Scientist: The site on our target, precorrin-2 dehydrogenase, is rich in arginine, with acidic residues and small nonpolar patches mixed in. How does a 93-residue minibinder suit such varied chemistry?

Target: MTSNERPEETGYFPLFIDLWKKKILVAGAGNIAARRIAVLAQFGADITVVAPEISETVRELSGRSQINILCKPYEPDCCKGMYMVLAATDNRELNAKICQDGHDEGAIVNNASDKIQCDFYFPGIVKRGADVIGVNAGGSSHGRARQLRERIEKL

Starting binder: GPEYLPFIVYGDDDDEDDHAIFFLSEEEAREMLRIIREAEAEGLSEEEIRERAAALLREIVKRLPVSRKLLNNPKMMKRGVRLAVNDLRARYR

Structure prediction before any mutation:
């Protein structure tokens, strides 16, 4: 029996978004946040990171890229004026609130702890100068996205 | 501050915690590209070119605390070298 739920194989439609000078909030400063900040920085985004503690990795990124750091707990005002909001804290309830606050401000959101509350999938990428390949294996793959990315990296 | 090229080396899993990051300054990128071009002019194989680039990347990574994971993971180091070589060739062709 088919259900009314979206079939899993529908997947995510691929878009290449111009992030040049777009204001992006990243809430959290752990390894997930650091990876995503490093990716976004390659596209000239205006990144603000908010977290009560900033990891060494994020601090190193900020010294080598133009990233604004707010070393404090998240507050809803952080979402004002943001084009994109990424909730990547270690607190699932907080991440849900950050994403709701982002939506209330008109931002597109990604919740690292809850796929349902995402307007877009954050892909693995292969970048060679201006050439960009995004990899998405349906968001549910146990290692398939890695396998595809590795094959593409060797081309 | 000075412009740096970040590179993300993904680990063996889709786990976002399994990665390493390294950086090339403008000067480091130019030096690596010079090594690549010289090896190409000598007619060296792609593997030999990567080995020469790897020598430089090792020196760079030693000075980057956040990149030390690469020194202890030969698989990630090989991937990092490939990523850097491919990116620099594309940027400056």
């Amino acid at each position: 029996m088919t259900s009314n739920e979206r079939p899993e194989e529908t997947g995510y439609f691929p878009l290449f978004i111009d992030l040049w000078k777009k204001k992006i909030l990243v809430a959290g400063a752990g390894n997930i946040a650091a990876r995503r900040i490093a990716v976004l920085a390659q596209f000239g985004a205006d990144i603000t990171v908010v977290a009560p503690e900033i990891s060494e990795t994020v601090r190193e990124l900020s010294g080598r890229s133009q990233i604004n750091i707010l070393c404090k707990p998240y507050e809803p005002d952080c979402c004002k004026g943001m084009y994109m909001v990424l909730a990547a804290t270690d607190n699932r309830e907080l991440n849900a609130k950050i994403c709701q606050d982002g939506h209330d401000e008109g931002a597109i959101v990604n919740n690292a702890s809850d796929k349902i509350q995402c307007d877009f999938y954050f892909p693995g990428i292969v970048k060679r100068g201006a050439d960009v390949i995004g990899v998405n294996a349906g968001g549910s793959s146990h290692g398939r996205a890695r396998q595809l990315r590795e094959r593409i990296e060797k081309l | 501050g000075p412009e740096y090229l970040p590179f993300i080396v993904y680990g063996d899993d889709d786990d976002e915690d399994d990665h390493a990051i390294f950086f090339l300054s403008e000067e480091e990128a130019r030096e690596m590209l010079r090594i690549i071009r010289e090896a190409e002019a000598e007619g060296l194989s792609e593997e030999e070119i990567r080995e020469r680039a790897a020598a430089l990347l090792r020196e760079i990574v030693k000075r980057l605390p956040v990149s030390r994971k690469l020194l202890n993971n030969p698989k990630m180091m090989k991937r990092g070298v490939r990523l850097a070589v491919n990116d620099l060739r594309a940027r400056y062709r």

Colleague: It has to balance burying nonpolar surface against finding partners for charges. Every structure and binding effect here is computed, not measured.

Scientist: The first round is N86->R. The binder's N86, in helix 4, rests against target R128.

Colleague: The calculation disfavors it, and the complex no longer has a reliable placement. Repulsion between the arginines is a plausible cause. The starting design remains the parent, the best so far.

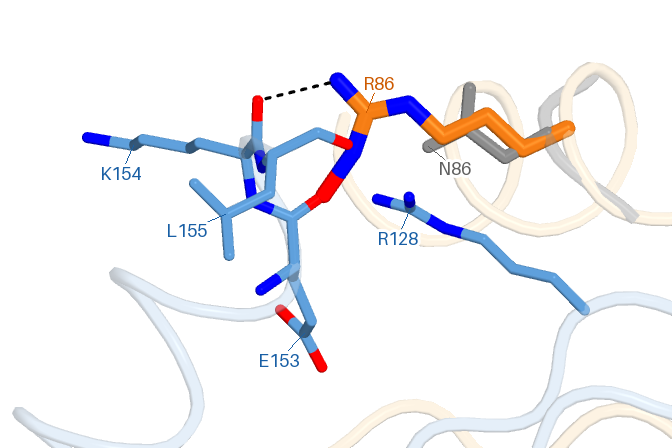
N86->R near target R128 and E153, with the old side chain gray, the new one orange and target residues blue. Only one of the repeated predictions is pictured each time, with dashes for its possible hydrogen bonds; only those that persist from model to model count as bonds in the text.

Scientist: What about Y10->D? That strand 1 tyrosine lies against target R35 and R149.

Colleague: Predicted affinity rises, making this the new parent. D10 forms salt bridges with both arginines, which probably gain more from a carboxylate than from an aromatic ring.

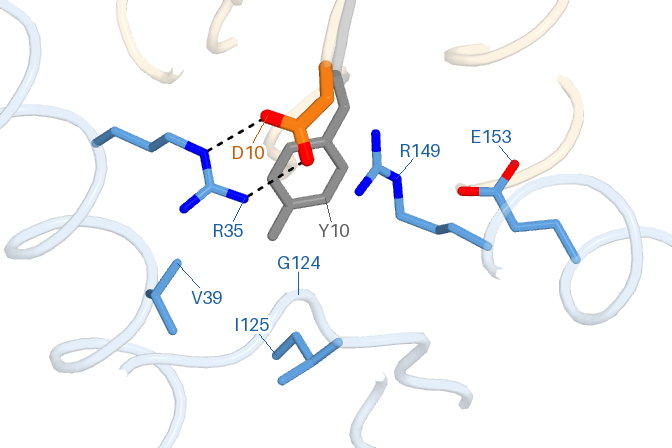
Y10->D with target R35 and R149.

Scientist: On the same strand, I8 contacts target R35, A38 and V39. What does I8->A do?

Colleague: It is disfavored by the calculation, so I8 stays. Alanine makes no lasting contact, and binder E16 loses target I32 and R35. A methyl group seems too small to cover this nonpolar patch.

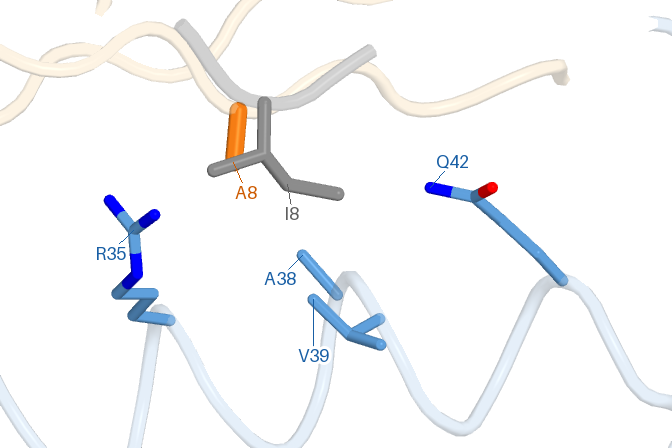
I8->A with target R35, A38 and V39.

Scientist: Next is D12->Y + R91->N. Loop residue D12 has a backbone hydrogen bond with target R146 but sits near E150, a like charge. R91, in helix 4, is similarly close to target K127.

Colleague: Predicted affinity falls, and the pair is dropped. Y12 keeps the bond and leans on R146, N91 grazes target G129, and binder P6 loses target Q42. Removing like charges is not enough here, though neither edit can be singled out.

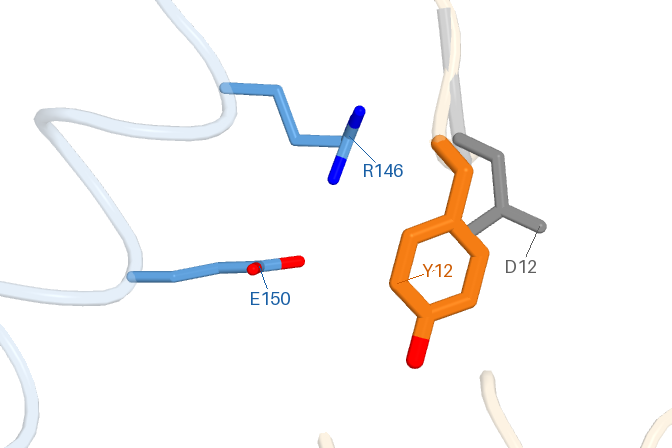
D12->Y with target R146 and E150.

Scientist: And F23->M + L64->F? F23, on strand 2, meets target L61 and R64, while the binder's loop residue L64 only brushes that arginine.

Colleague: The prediction hardly moves, so the parent stands. M23 keeps both partners and adds target E60, and F64 settles against R64. The extra contact brings no evident gain.

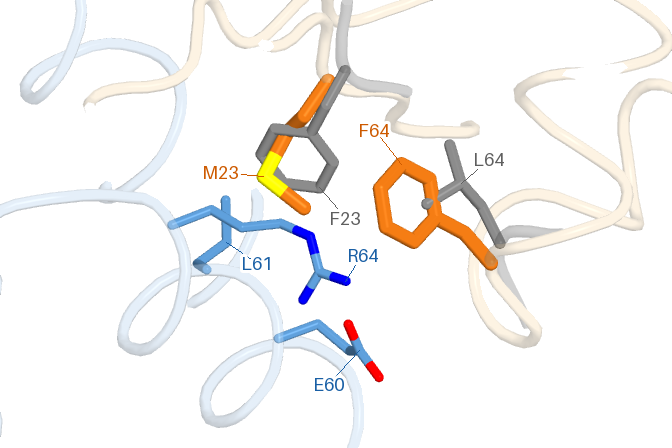
F23->M + L64->F with target E60, L61 and R64.

Scientist: Take Y4->P + H19->F. Y4, on strand 1, touches target R64, and H19, on strand 2, touches target N31 and R35.

Colleague: Predicted affinity is about level, and neither edit is kept. P4 nearly loses R64, while F19 holds the histidine's partners and adds target A34. A loss and a gain may cancel, or both may matter little.

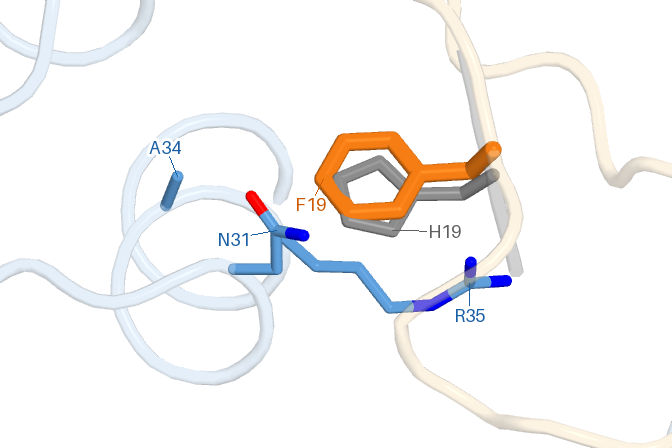
H19->F with target N31, A34 and R35.

Scientist: Then G11->Q + A90->Q. Loop residue G11 skims target R146 and R149, and A90, in helix 4, rests on target R128.

Colleague: The calculation disfavors the pair, so we keep the parent. Q90 gains a hydrogen bond to target D131, and Q11 only grazes R146. Binder D12 loses its bond with R146, and binder R79 trades its bridge to target E150 for one to E153. The loop may need glycine's flexibility, but either edit could be responsible.

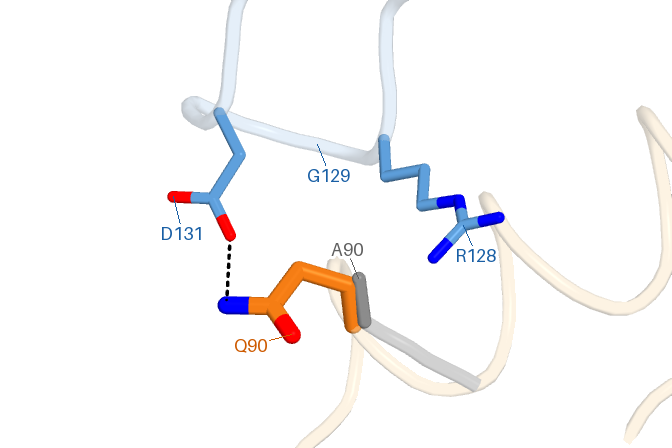
A90->Q with target R128, G129 and D131.

Scientist: How about P65->N? This loop proline hardly reaches target E56.

Colleague: The calculation is indifferent, and P65 stays. Asparagine is just as peripheral, which probably explains it.

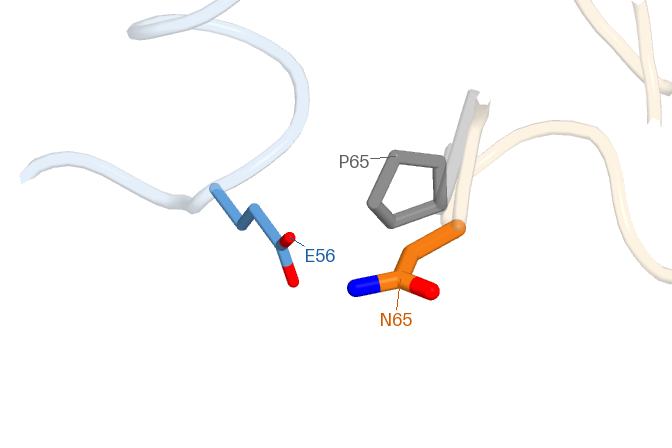
P65->N with target E56.

Scientist: D10->E lengthens the side chain that bridges target R35 and R149. What happens?

Colleague: There is little change in predicted affinity, so D10 remains. Glutamate touches both arginines but bridges only R35. Keeping the negative charge seems to matter more than its exact reach.

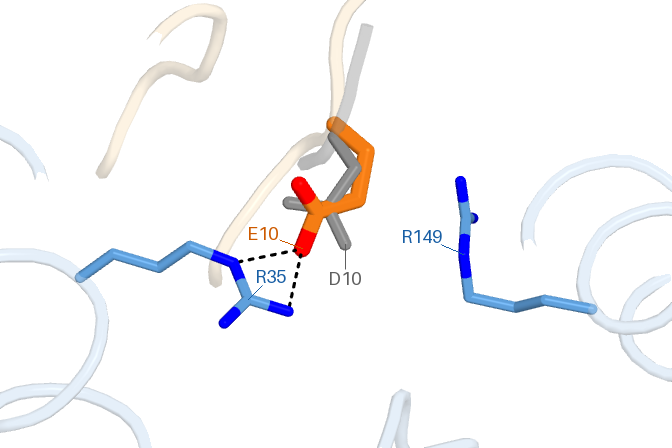
D10->E with target R35 and R149.

Scientist: Now H19->F + S67->A. H19 lies against target N31 and R35, and loop residue S67 has no regular partner on the target.

Colleague: This pair is favored by the calculation and becomes the parent. F19 keeps the same partners, and A67 stays clear of the target. Binder D10 now touches target R146, and G11 takes over D12's backbone bond with it. That adjustment might help, but the credit is uncertain, since F19 gave no gain alongside P4.

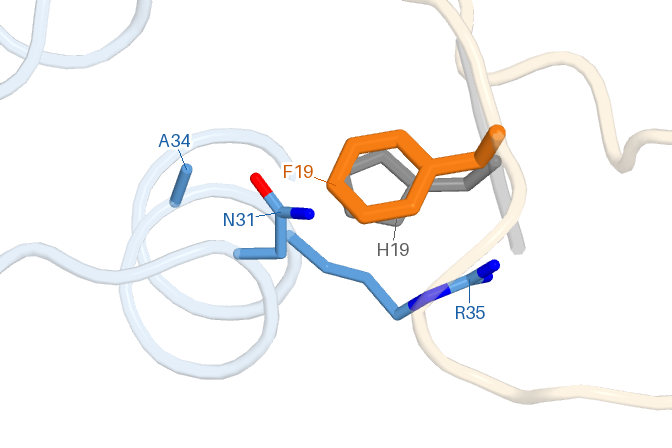
H19->F with target N31, A34 and R35.

Scientist: What of G11->Q + I21->W? G11 now has that bond with target R146, and I21, on strand 2, lightly touches target A34, A38, T57 and L61.

Colleague: Predicted affinity falls sharply, with no dependable binding arrangement, and both are discarded. Tryptophan may be too bulky there, or glutamine may distort the loop. Q11 has appeared in both disfavored pairs containing it, but never alone.

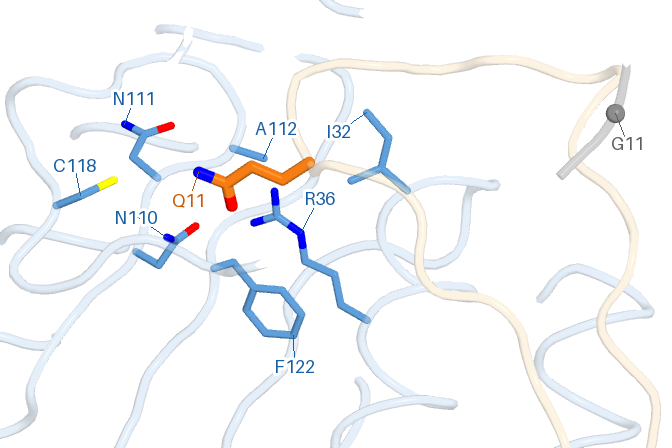
G11->Q, with the variant laid onto the parent's pose, near target I32, R36 and F122.

Scientist: Next comes E3->R + P6->I. Loop residue E3 makes no consistent target contact, and P6, on strand 1, meets target Q42.

Colleague: The calculation strongly favors this, and it becomes the parent. I6 keeps Q42 and also reaches target L61, while R3 finds no steady partner. Isoleucine plausibly adds nonpolar burial and suits a strand better than proline, though the charge reversal could contribute too.

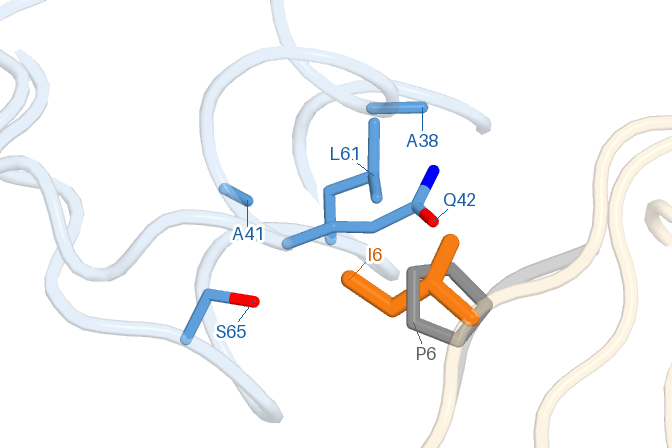
P6->I with target Q42, L61 and neighboring residues.

Scientist: Consider I6->G + D10->Y. I6 contacts target Q42 and L61, while D10 bridges target R35 and R149 and touches R146.

Colleague: That brings a large fall in predicted affinity, so the parent holds. G6 has only a backbone bond with Q42, and Y10 lies against R35 and R149 without salt bridges. Binder G11 also loses its bond with R146. Lost burial and lost charge pairing probably both count.

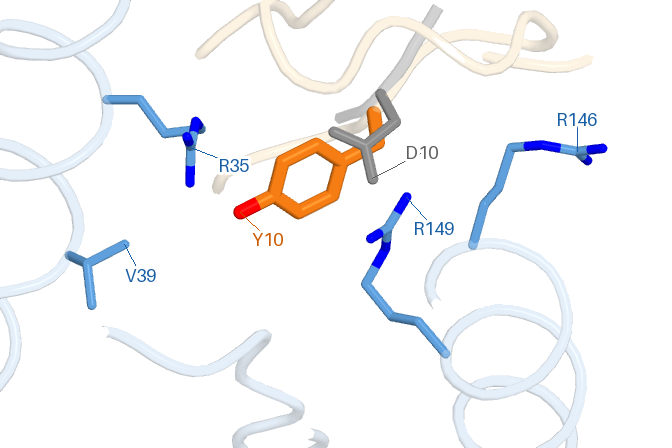
D10->Y with target R35, R146 and R149.

Scientist: And E27->A, in helix 1, where the glutamate has no stable target contact?

Colleague: Predicted affinity is essentially unchanged, and E27 stays. Alanine makes no such contact either, as expected away from the interface.

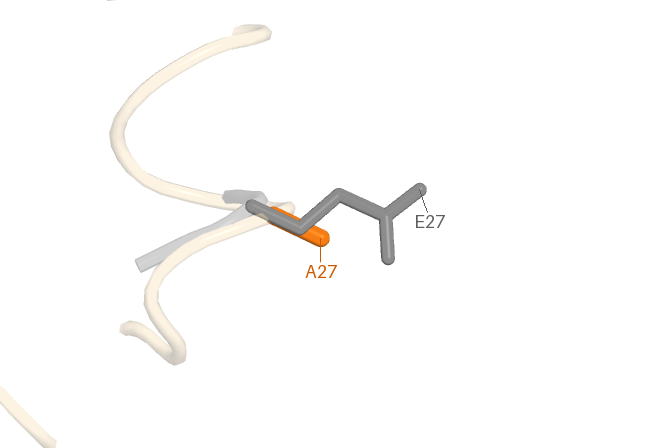
E27->A, with no target residue close enough to draw.

Scientist: D17->L + V66->H changes two loops. D17 touches target N31, and V66 touches target E56 and E60.

Colleague: The pair is disfavored by the calculation and set aside. L17 adds target I32, and H66 hydrogen-bonds to E60 but gives up E56. Binder I8 loses target R35. These mixed changes don't clearly explain the result.

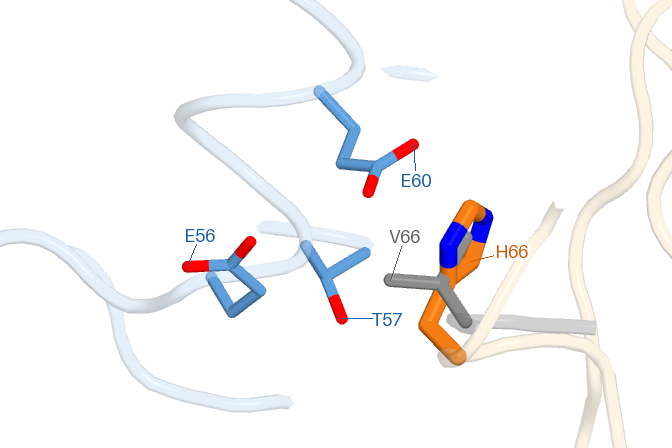
V66->H with target E56, T57 and E60.

Scientist: What about D10->L + N86->D? D10 bridges target R35 and R149. N86 rests on target R128 and hydrogen-bonds to the backbone of target E153.

Colleague: Predicted affinity drops, leaving the parent in place. D86 gains a salt bridge with R128 but loses the E153 bond, and L10 touches its arginines without pairing their charge. That loss fits the other results at position 10, although D86 may share the cost.

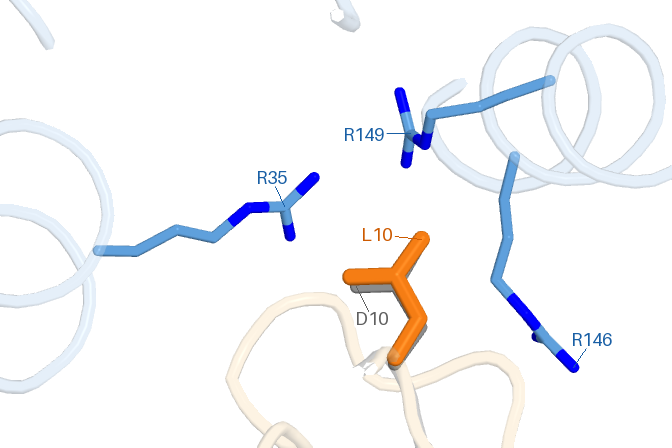
D10->L with target R35, R146 and R149.

Scientist: Then E16->Q + R79->K. Loop residue E16 touches target I32 and H142, has a backbone bond with R35 and bridges R36. R79, in helix 4, bridges target E150 close to R146.

Colleague: The calculation finds little difference, and the parent carries on. Q16 retains only H142, K79 behaves like the arginine, and binder R82 gains a bridge to target E153. Either E16's contacts are worth little or that bridge compensates.

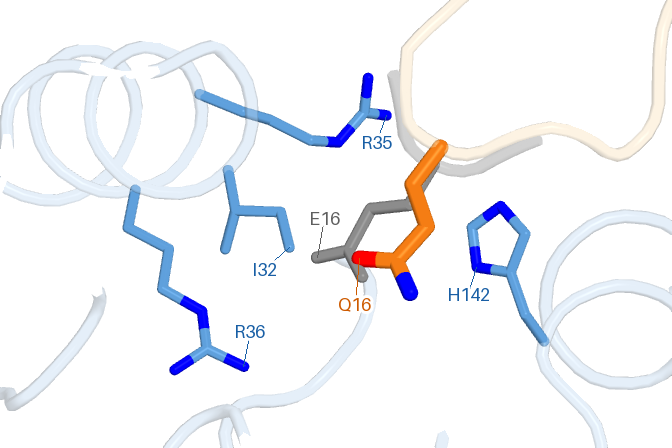
E16->Q with target I32, R35, R36 and H142.

Scientist: And D12->S + A90->K? In this parent, D12 has a backbone bond with target R146, and A90 rests on target R128.

Colleague: Down goes the predicted affinity, and neither is kept. K90 bridges target D131, but binder R93 loses its own bridge there. S12 only brushes R146, and binder G11 loses its bond with it. A likely reading is that one bridge merely replaces another while the loop loosens.

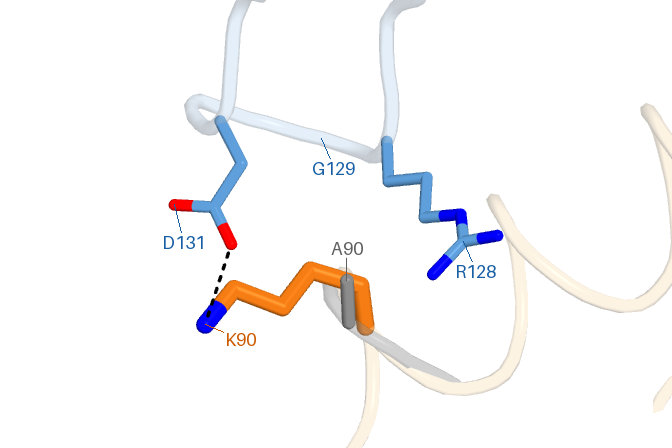
A90->K with target R128, G129 and D131.

Scientist: Which design is best overall?

Colleague: The one carrying E3->R + P6->I + Y10->D + H19->F + S67->A. Its predicted affinity is far above the start's, and its interface is modelled with confidence.

Final binder: GPRYLIFIVDGDDDDEDDFAIFFLSEEEAREMLRIIREAEAEGLSEEEIRERAAALLREIVKRLPVARKLLNNPKMMKRGVRLAVNDLRARYR

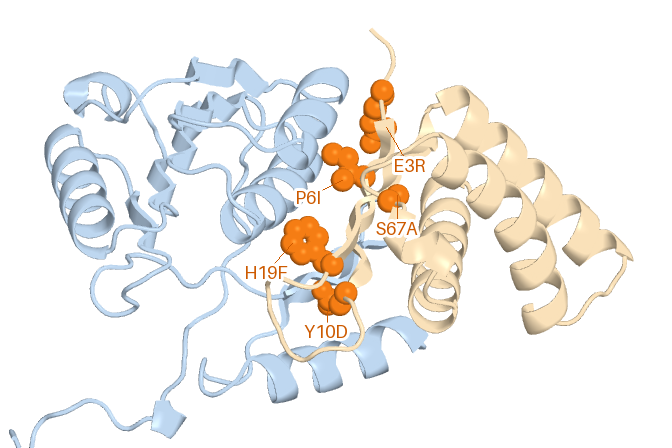
The final complex, with the target pale blue, the binder pale orange and side chains that differ from the start as orange spheres.

Scientist: So what does this target want from a binder?

Colleague: The predictions favor an acid at binder position 10, between target R35 and R149, and a sizeable nonpolar side chain at 8, over target A38 and V39. Those have the clearest support from single edits. Paired edits also point to isoleucine at 6, reaching target L61, and to keeping G11 and D12 beside target R146. Binder F19, I21 and F23 extend the nonpolar face, while helix 4 lies along target R128, E150 and E153.

The predictions argue against shrinking position 8, removing the charge at 10, or placing arginine at 86, and less certainly against shrinking 6 or adding bulk at 11 and 21. A new hydrogen bond or salt bridge is not expected to help reliably when it costs existing contacts.